# Designing a nanobody against Septum-promoting GTP-binding protein 1

The target is Septum-promoting GTP-binding protein 1.

Target sequence: MVNKNSIPQLNNEVKIKIGLIGDAQVGKTSLMVKYVQNVFDEEYTQTLGVHYLERKINLGSTDVIFSIMDLGGQREFINMLPLVSNRAVAIIFLFDLTRPETLTSIREWYRQARGFNETAIPLLVGTKYDLLVNLDVAYQEEVSKTSMRYAQVMGAPLIFCSTASSINVQKIFKVVIAKAFNLTLRIPEIKDIGDPLLIYKTLGNQPQRQSADYSEHARCRQPEQIRNMTSEH

Starting nanobody, numbered sequentially rather than by an antibody scheme: DVQLQASGGGSVQAGGSLRLSCVASQNISIHWPHGWYRQVPGSQRERVALIFGDFKRHAGSVEGRFTISRDNAKNSIYLQMNNLKPEDSAVYYCRAVFESSYWGQGTQVTVSS

The two are predicted to dock like this:
């Protein structure tokens, strides 16, 4: 959590670009808005082109500015994929847990995004977990196992979330910070099928090249706020 | 090690009520999922209720009859079971997540016709 009363030092600011990519109506904008503004809007508004928000996180003597870019999910916006992908530190690939075709689409989204950015940390995020639990148990098991296979191939942490019910939203970005700054994340995983999965130790250990510039300032110090963000205690 | 102590089971006539309790040796965090499961011999353990912060969900077979709740001051998770049916007879296990998943020892529920 960012301490708003902290006095930031300009030479200790690190800007982190995060791309949100996935099909229309999977909740990309909702996740961004929930994380940045802590607001949930049940009414879907189609994202046309690119939507952008920032959130500052204070990590002791270092301020981290998340620049979160949300690409509209309609395929005609593919021409804007380089804008979202270029120089992103992390790309969050979102699918809707209740719509299996949106998971299938991740394969192509990932391939295309990698064409513009080979070093971004991938995360695989399944949305609408609050709705998944109402579906057939066999389906819940199948989508969870399929998601794990996709995440393994992508070298990506796997997280199920719900913006409506505030499930795992903050933890997505804690994983981003830990991976981007090469920090030890000490929060428990959630690995049992049927639960809102949070798997980052055995998934997401793919060697990925990261720019030394954007991670070096933060890695030189492990501020108290980073340790607090990596622990829920 | 975290310990989970389950209790509150017993024998009851159909239509009756029981309240299961699960007491943890540590604080139960609202940021992780906790729940109640049941198992009959020869079958897979199934989840009957999930609680995660303010989010609650119950299996369809018990919806409207069972209610999961949590009391953080007592490190406890409860399952209120109303209008019990013979098919609810099972060993009930609580499950909580701390640094990993922990299971209670189980408490038997037997519902007579």
């Amino acid at each position: 959590m960012v301490n708003k009363n902290s006095i930031p030092q300009l030479n200790n600011e690190v800007k982190i670009k995060i791309g949100l990519i996935g099909d229309a109506q999977v909740g990309k904008t909702s996740l961004m808005v929930k994380y940045v503004q802590n607001v949930f809007d049940e009414e879907y508004t189609q994202t046309l082109g690119v939507h952008y928000l920032e959130r500052k996180i204070n990590l002791g003597s270092t301020d981290v500015i998340f620049s979160i870019m949300d690409l509209g999910g309609q395929r005609e916006f593919i021409n804007m994929l380089p804008l979202v992908s270029n120089r992103a530190v992390a790309i969050i690939f979102l699918f809707d847990l209740t719509r299996p075709e949106t998971l299938t689409s991740i394969r192509e989204w990932y391939r295309q995004a990698r064409g513009f950015n080979e070093t971004a940390i991938p995360l695989l995020v399944g949305t609408k977990y609050d709705l998944l639990v109402n579906l057939d148990v066999a389906y819940q098991e199948e989508v969870s196992k399929t998601s794990m296979r996709y995440a393994q191939v992508m070298g990506a942490p796997l997280i199920f979330c719900s913006t409506a019910s505030s499930i795992n939203v903050q933890k997505i970005f804690k994983v981003v910070i830990a991976k981007a700054f090469n920090l030890t994340l000490r929060i428990p995983e959630i690995k049992d099928i049927g639960d809102p999965l949070l798997i980052y130790k055995t998934l997401g250990n793919q060697p990925q090249r990261q720019s030394a510039d954007y991670s070096e300032h933060a890695r030189c110090r492990q501020p108290e706020q980073i340790r607090n963000m990596t622990s829920e205690h | 090690d975290v310990q989970l102590q389950a209790s509150g089971g017993g024998s009851v006539q159909a239509g009756g009520s029981l309240r299961l309790s699960c007491v943890a040796s540590q604080n139960i965090s609202i940021h992780w999922p906790h729940g109640w499961y049941r198992q009959v011999p020869g079958s897979q353990r199934e989840r009957v209720a999930l609680i995660f912060g303010d989010f609650k969900r119950h299996a369809g077979s018990v919806e409207g009859r069972f209610t999961i709740s949590r009391d953080n001051a007592k490190n406890s998770i409860y399952l209120q079971m109303n209008n019990l049916k013979p098919e609810d007879s099972a060993v009930y296990y609580c499950r909580a997540v701390f640094e990993s998943s922990y299971w209670g020892q189980g408490t038997q529920v037997t519902v007579s016709s």

The structures and outcomes described here are all computed predictions, and none has been tested in an experiment.

## Variant 1: H31N

True or false: compared with the starting design, H31N in the binder's CDR1 changes predicted binding very little.

Result: True. The binder's His31 hydrogen-bonds to the target's Lys171 through the backbone, and Asn31 does the same. A backbone bond can survive a side-chain swap, which probably explains why trading an imidazole ring for a small amide matters so little. The starting design remains the baseline.

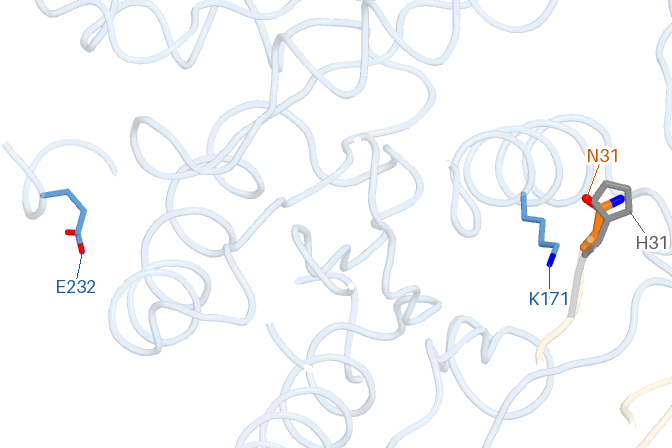
H31N beside target Lys171 and Glu232, with the old side chain in gray, the new one in orange and the target's residues in blue. Each close-up shows one of several predicted models, with close polar atoms joined by dashes; some don't hold up in repeat predictions, and the text doesn't count them.

## Variant 2: P33Y

Say whether P33Y, in CDR1, hurts or helps predicted binding.

Result: It hurts greatly. In the baseline, the binder's Pro33 rests against the target's Ile190, Asp195 and Pro196, but with tyrosine there the nanobody cannot be placed reliably on the target. Proline is compact and restricts the backbone, so a large aromatic replacement may both crowd the site and alter the loop. The change is dropped.

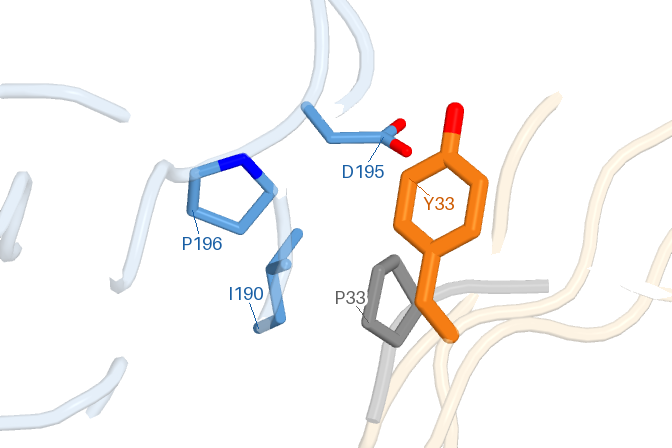
P33Y laid onto the earlier design's pose, with target Ile190, Asp195 and Pro196.

## Variant 3: H31G

Would H31G, in CDR1, disrupt binding to the target?

Result: No, it is predicted to enhance binding. The binder's Gly31 keeps the backbone hydrogen bond to target Lys171, while elsewhere binder Phe55 loses its contact with target Val133. These contacts do not explain the gain. Glycine's flexibility might help the loop settle, but that is conjecture. H31G is carried forward into the new baseline.

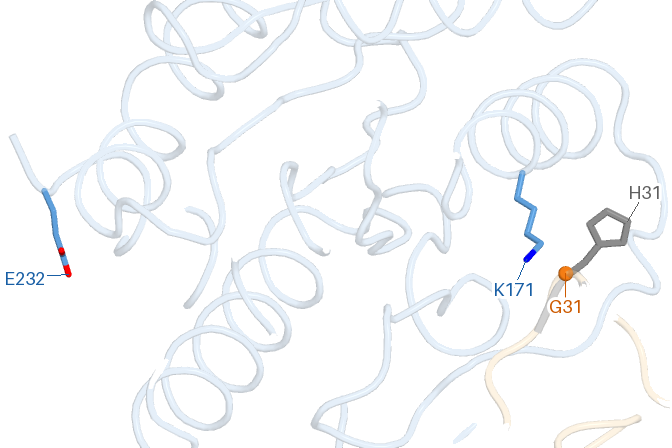
H31G with target Lys171 and Glu232.

## Variant 4: F55Q

True or false: compared with the baseline, F55Q in CDR2 has very little effect on binding.

Result: False; predicted binding deteriorates sharply. The binder's Phe55 lies against the target's Asp130, Ser165 and Ile167, whereas the glutamine variant has no dependable bound arrangement. A flexible polar amide probably cannot replace the broad, flat surface that the ring offers this patch. The baseline keeps Phe55.

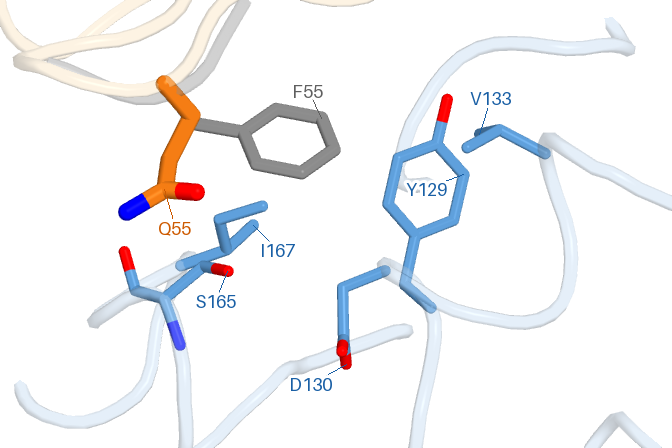
F55Q overlaid on the earlier design's pose, near target Asp130, Val133, Ser165 and Ile167.

## Variant 5: F55Y + R95Y

Say whether F55Y + R95Y, in CDR2 and CDR3, hurts or helps binding.

Result: It hurts, and the predicted loss is large. In the baseline, binder Phe55 contacts target Asp130, Ser165 and Ile167, and binder Arg95 forms salt bridges with target Asp192 and Asp195. With both replaced, no convincing complex emerges.

Removing a positive charge that faces acidic residues is a plausible cause, and so is forcing a hydroxyl into the space around the ring at position 55. The pair does not separate these possibilities, and neither change is kept.

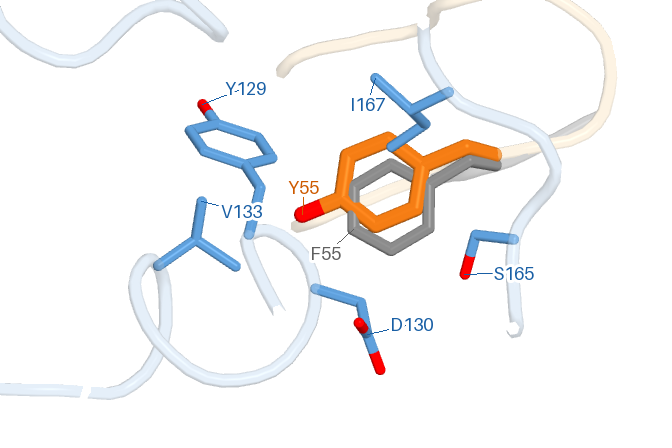
F55Y laid onto the earlier design's pose, with target Asp130, Val133, Ser165 and Ile167.

## Variant 6: P33K + F55K

Would P33K + F55K, in CDR1 and CDR2, disrupt binding to the target?

Result: Yes, modelled binding is severely disrupted. Beforehand, binder Pro33 touches target Ile190, Asp195 and Pro196, and binder Phe55 touches target Asp130, Ser165 and Ile167. Afterward, the nanobody's position is too uncertain to assign contacts.

Each patch includes an aspartate, which can make lysine look attractive. Each also includes nonpolar surface, however, and a long charged chain probably fits it less well than a ring does. The baseline stands.

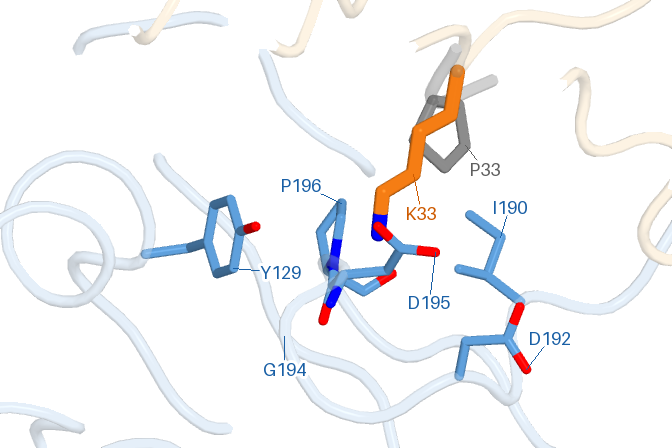
P33K overlaid on the earlier design's pose, near target Ile190, Asp192, Asp195 and Pro196.

## Variant 7: G31A

True or false: G31A, in CDR1, leaves binding much as it is in the baseline.

Result: False; predicted binding is far worse. The binder's Gly31 makes a backbone hydrogen bond to target Lys171, and adding just a methyl group leaves the nanobody without a trustworthy placement. Simple crowding is an unlikely reason, since the larger histidine and asparagine both keep that bond. The contacts leave this result unexplained, and Gly31 stays.

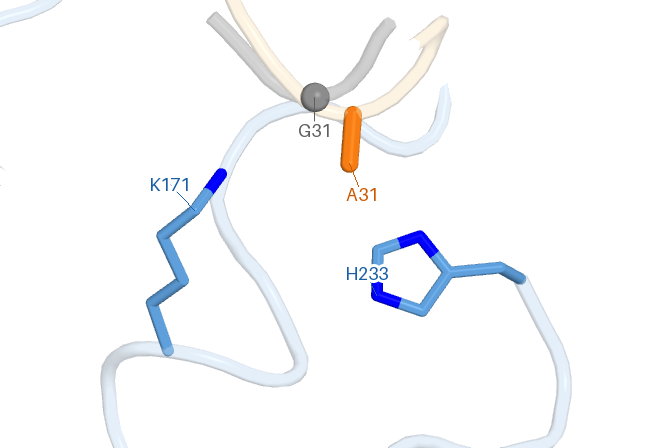
G31A with target Lys171 and His233.

## Variant 8: L50Y

Say whether L50Y, in CDR2, hurts or helps predicted binding.

Result: It hurts. Like leucine, the binder's Tyr50 sits against target Tyr129, and it adds a hydrogen bond to target Asp195. Elsewhere, binder Phe55 regains its contact with target Val133, while binder Pro33 loses touch with target Asp195.

That aspartate already pairs with the binder's Arg47 and Arg95, so the bulkier tyrosine may unsettle a well-arranged cluster. An added hydrogen bond does not guarantee a better design. Leu50 is retained.

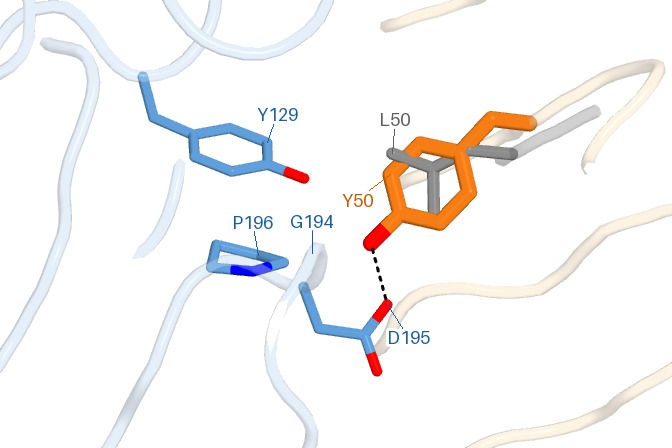
L50Y with target Tyr129, Gly194, Asp195 and Pro196.

## Variant 9: P33W + R95Y

Would P33W + R95Y, in CDR1 and CDR3, disrupt binding to the target?

Result: Yes, the predicted disruption is large. The baseline sets binder Pro33 against target Ile190, Asp195 and Pro196, and pairs binder Arg95 with target Asp192 and Asp195. The variant yields no well-defined binding mode. Added bulk and lost charge both fall on the same target loop, and either could be responsible. Both changes are discarded.

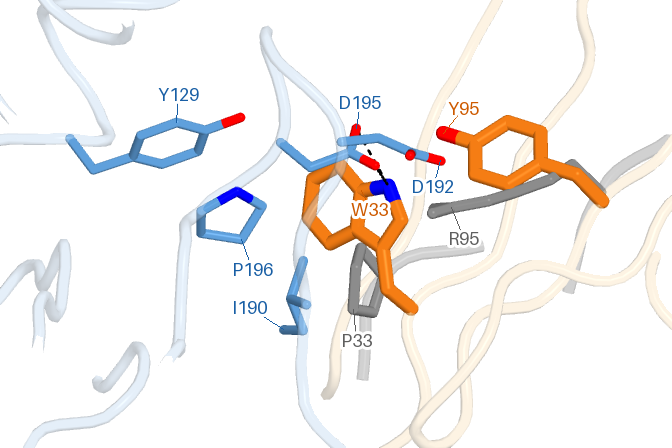
P33W + R95Y with target Ile190, Asp192, Asp195 and Pro196.

## Variant 10: G31P

True or false: compared with the baseline, G31P in CDR1 changes binding very little.

Result: False; computed binding deteriorates greatly. With proline in place of the binder's Gly31, the complex is too uncertain to tell whether the backbone bond to target Lys171 survives. Proline lacks a backbone NH and limits loop shape, which may contribute, although alanine fares badly here without those features. The baseline is unchanged.

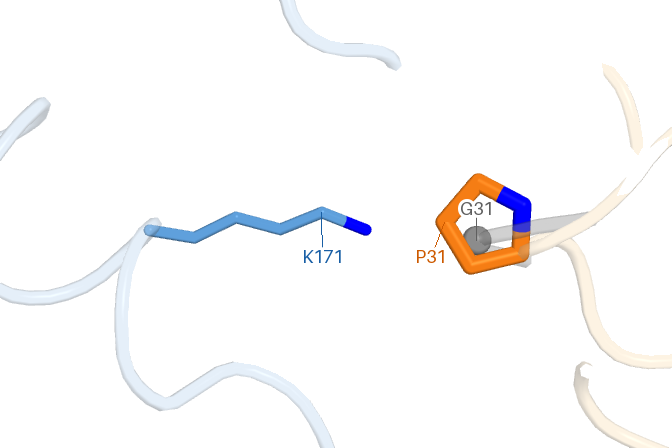
G31P with target Lys171.

## Variant 11: S101Y

Say whether S101Y, in CDR3, hurts or helps predicted binding.

Result: It helps. The binder's Ser101 hydrogen-bonds to target Asp192. Tyr101 instead lies against that aspartate, hydrogen-bonds to the backbone of target Lys191 and Asp192, and also bonds to target Asp195.

Tyrosine seems to suit this polar loop because it keeps a hydroxyl while adding reach and a ring for packing. S101Y joins H31G in the baseline.

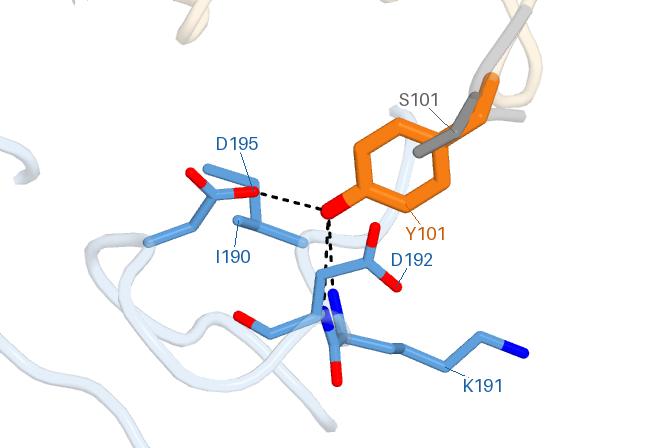
S101Y with target Ile190, Lys191, Asp192 and Asp195.

## Variant 12: F55P + E99Q

Would F55P + E99Q, in CDR2 and CDR3, disrupt binding to the target?

Result: Yes, binding is expected to suffer badly. In the current baseline, binder Phe55 covers target Asp130, Val133, Ser165 and Ile167, while binder Glu99 only grazes target Pro188. The variant cannot be positioned with any assurance.

Losing the aromatic ring is the likelier cause, given its broad contact and the outcome of F55Q, but a contribution from E99Q cannot be excluded. Neither change is carried forward.

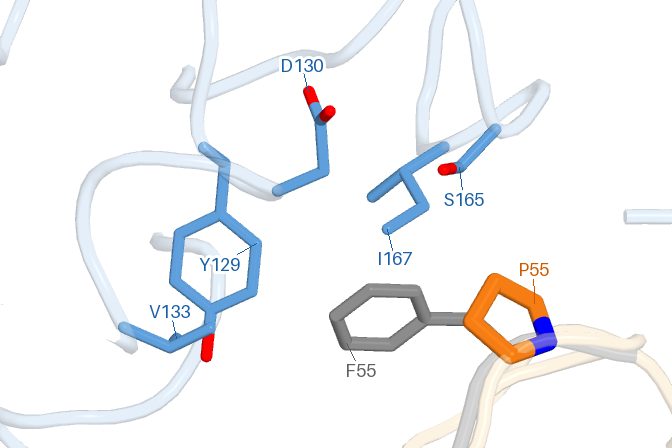
F55P laid onto the earlier design's pose, with target Asp130, Val133, Ser165 and Ile167.

## Variant 13: W32Y + F52Y

True or false: W32Y + F52Y, in CDR1 and CDR2, makes very little difference to the baseline's binding.

Result: False; predicted binding improves. The binder's Trp32 contacts target Lys171, Ile187, Pro188, Ile190 and Leu198. The smaller Tyr32 gives up Ile187 and Leu198, keeps the others and adds a hydrogen bond to the backbone of target Pro188.

Binder Tyr52 preserves phenylalanine's packing against target Ile167 and Pro196. It also gains hydrogen bonds to target Asn168, including its backbone, and to target Lys171. Both positions appear to offer a nonpolar surface with polar partners close by, a natural setting for tyrosine. Neither change can be credited alone, and both enter the baseline.

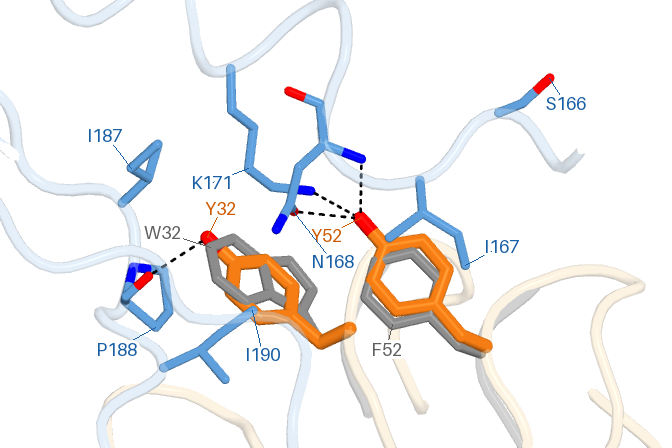
W32Y + F52Y with target Ile167, Asn168, Lys171, Ile187, Pro188 and Ile190.

## Variant 14: Y32Q + P33W

Say whether Y32Q + P33W, both in CDR1, hurts or helps binding.

Result: It hurts predicted binding severely. In the baseline, binder Tyr32 leans on target Lys171, Pro188 and Ile190 and bonds to the Pro188 backbone, while binder Pro33 meets target Ile190, Asp195 and Pro196. The variant has no credible docked structure. Removing an aromatic ring and enlarging its neighbor probably spoils the loop's fit, though each change's share is unknown. The baseline holds.

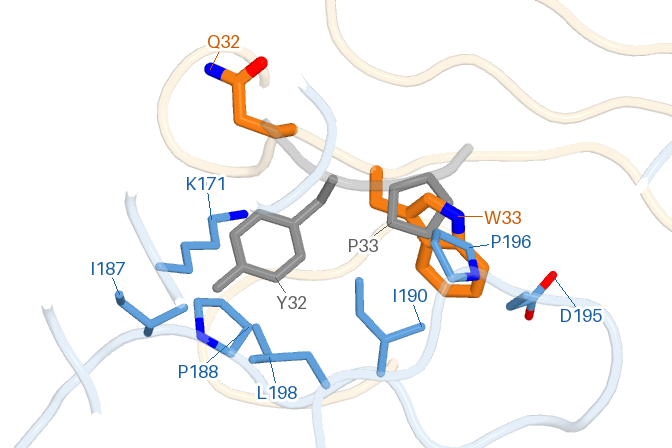
Y32Q + P33W with target Lys171, Pro188, Ile190, Asp195 and Pro196.

## Variant 15: P33I

Would P33I, in CDR1, disrupt binding to the target?

Result: Yes, modelled binding is far weaker. The binder's Ile33 still touches target Ile190, Asp195 and Pro196, just as proline does, but binder Tyr52 loses its hydrogen bond to the backbone of target Asn168.

That modest difference hardly accounts for so large a drop. Since every variant replacing Pro33 does poorly, its compact ring and backbone constraint may matter more than nonpolar character alone. Pro33 is kept.

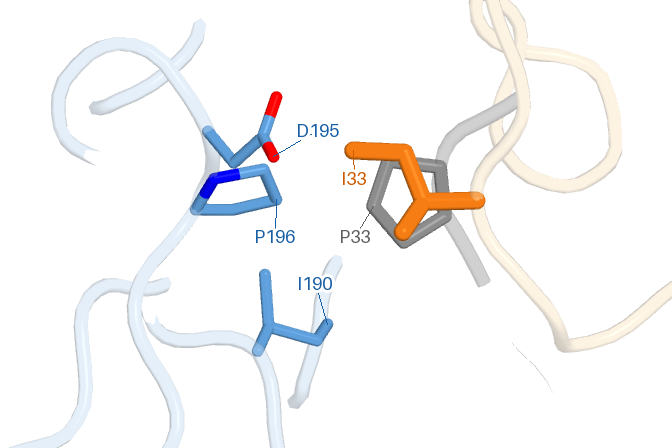
P33I with target Ile190, Asp195 and Pro196.

## Variant 16: G31F

True or false: compared with the baseline, G31F in CDR1 changes predicted binding very little.

Result: True. The binder's Phe31 keeps the backbone hydrogen bond to target Lys171 and adds packing against target Glu232 and His233. These residues end the target chain and may be too mobile to reward contact. The tolerance of a large ring also argues against small size as the rule at this position. The baseline keeps Gly31.

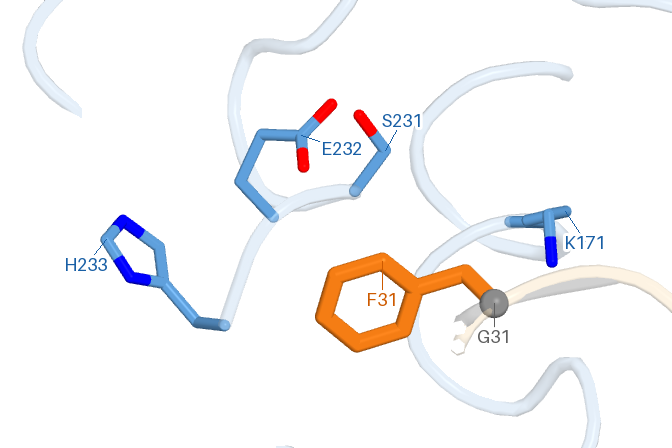
G31F with target Lys171, Ser231, Glu232 and His233.

## H31G + W32Y + F52Y + S101Y

The best design overall combines these changes. It is predicted to bind far better than the starting nanobody, and its interface is modelled with confidence.

Final sequence: DVQLQASGGGSVQAGGSLRLSCVASQNISIGYPHGWYRQVPGSQRERVALIYGDFKRHAGSVEGRFTISRDNAKNSIYLQMNNLKPEDSAVYYCRAVFESYYWGQGTQVTVSS

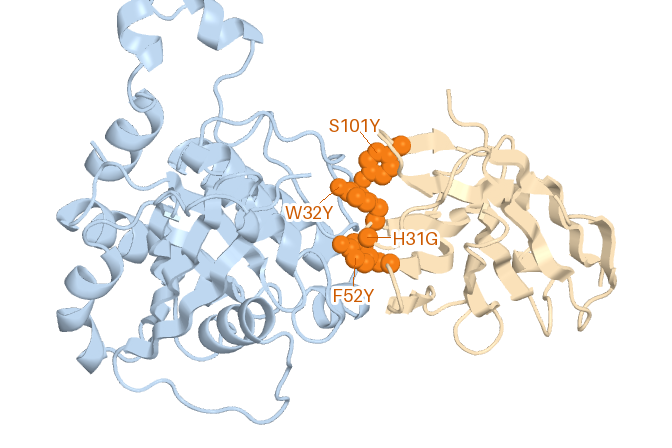
The whole final complex, with the target in pale blue, the binder in pale orange and the side chains that differ from the start as orange spheres.

## What this target wants from a binder

The predictions favor rings against the target's nonpolar patches. Binder Pro33 fits against target Ile190 and Pro196, and binder Phe55 spans target Asp130, Val133, Ser165 and Ile167. Binder Leu50 is preferred over tyrosine beside target Tyr129, and binder Arg57, never varied, contacts target Val133 and Asn134.

They also favor tyrosine where it can pack and hydrogen-bond together. That applies at binder position 101, facing target Lys191, Asp192 and Asp195, and at binder positions 32 and 52 as a pair, facing target Pro188, Asn168 and Lys171.

The favored designs meet the target's acidic loop with positive charge. Binder Arg95 pairs with target Asp192 and Asp195, and the binder's framework Arg47 engages target Gly194 and Asp195. Their importance is inferred, since Arg95 is only changed in combination and Arg47 is never changed. Binder position 31 holds target Lys171 through a backbone bond, with glycine and phenylalanine doing about equally well.

The predictions argue against replacing the binder's Pro33 or Phe55, putting alanine or proline at position 31, and assuming that an extra contact means stronger binding.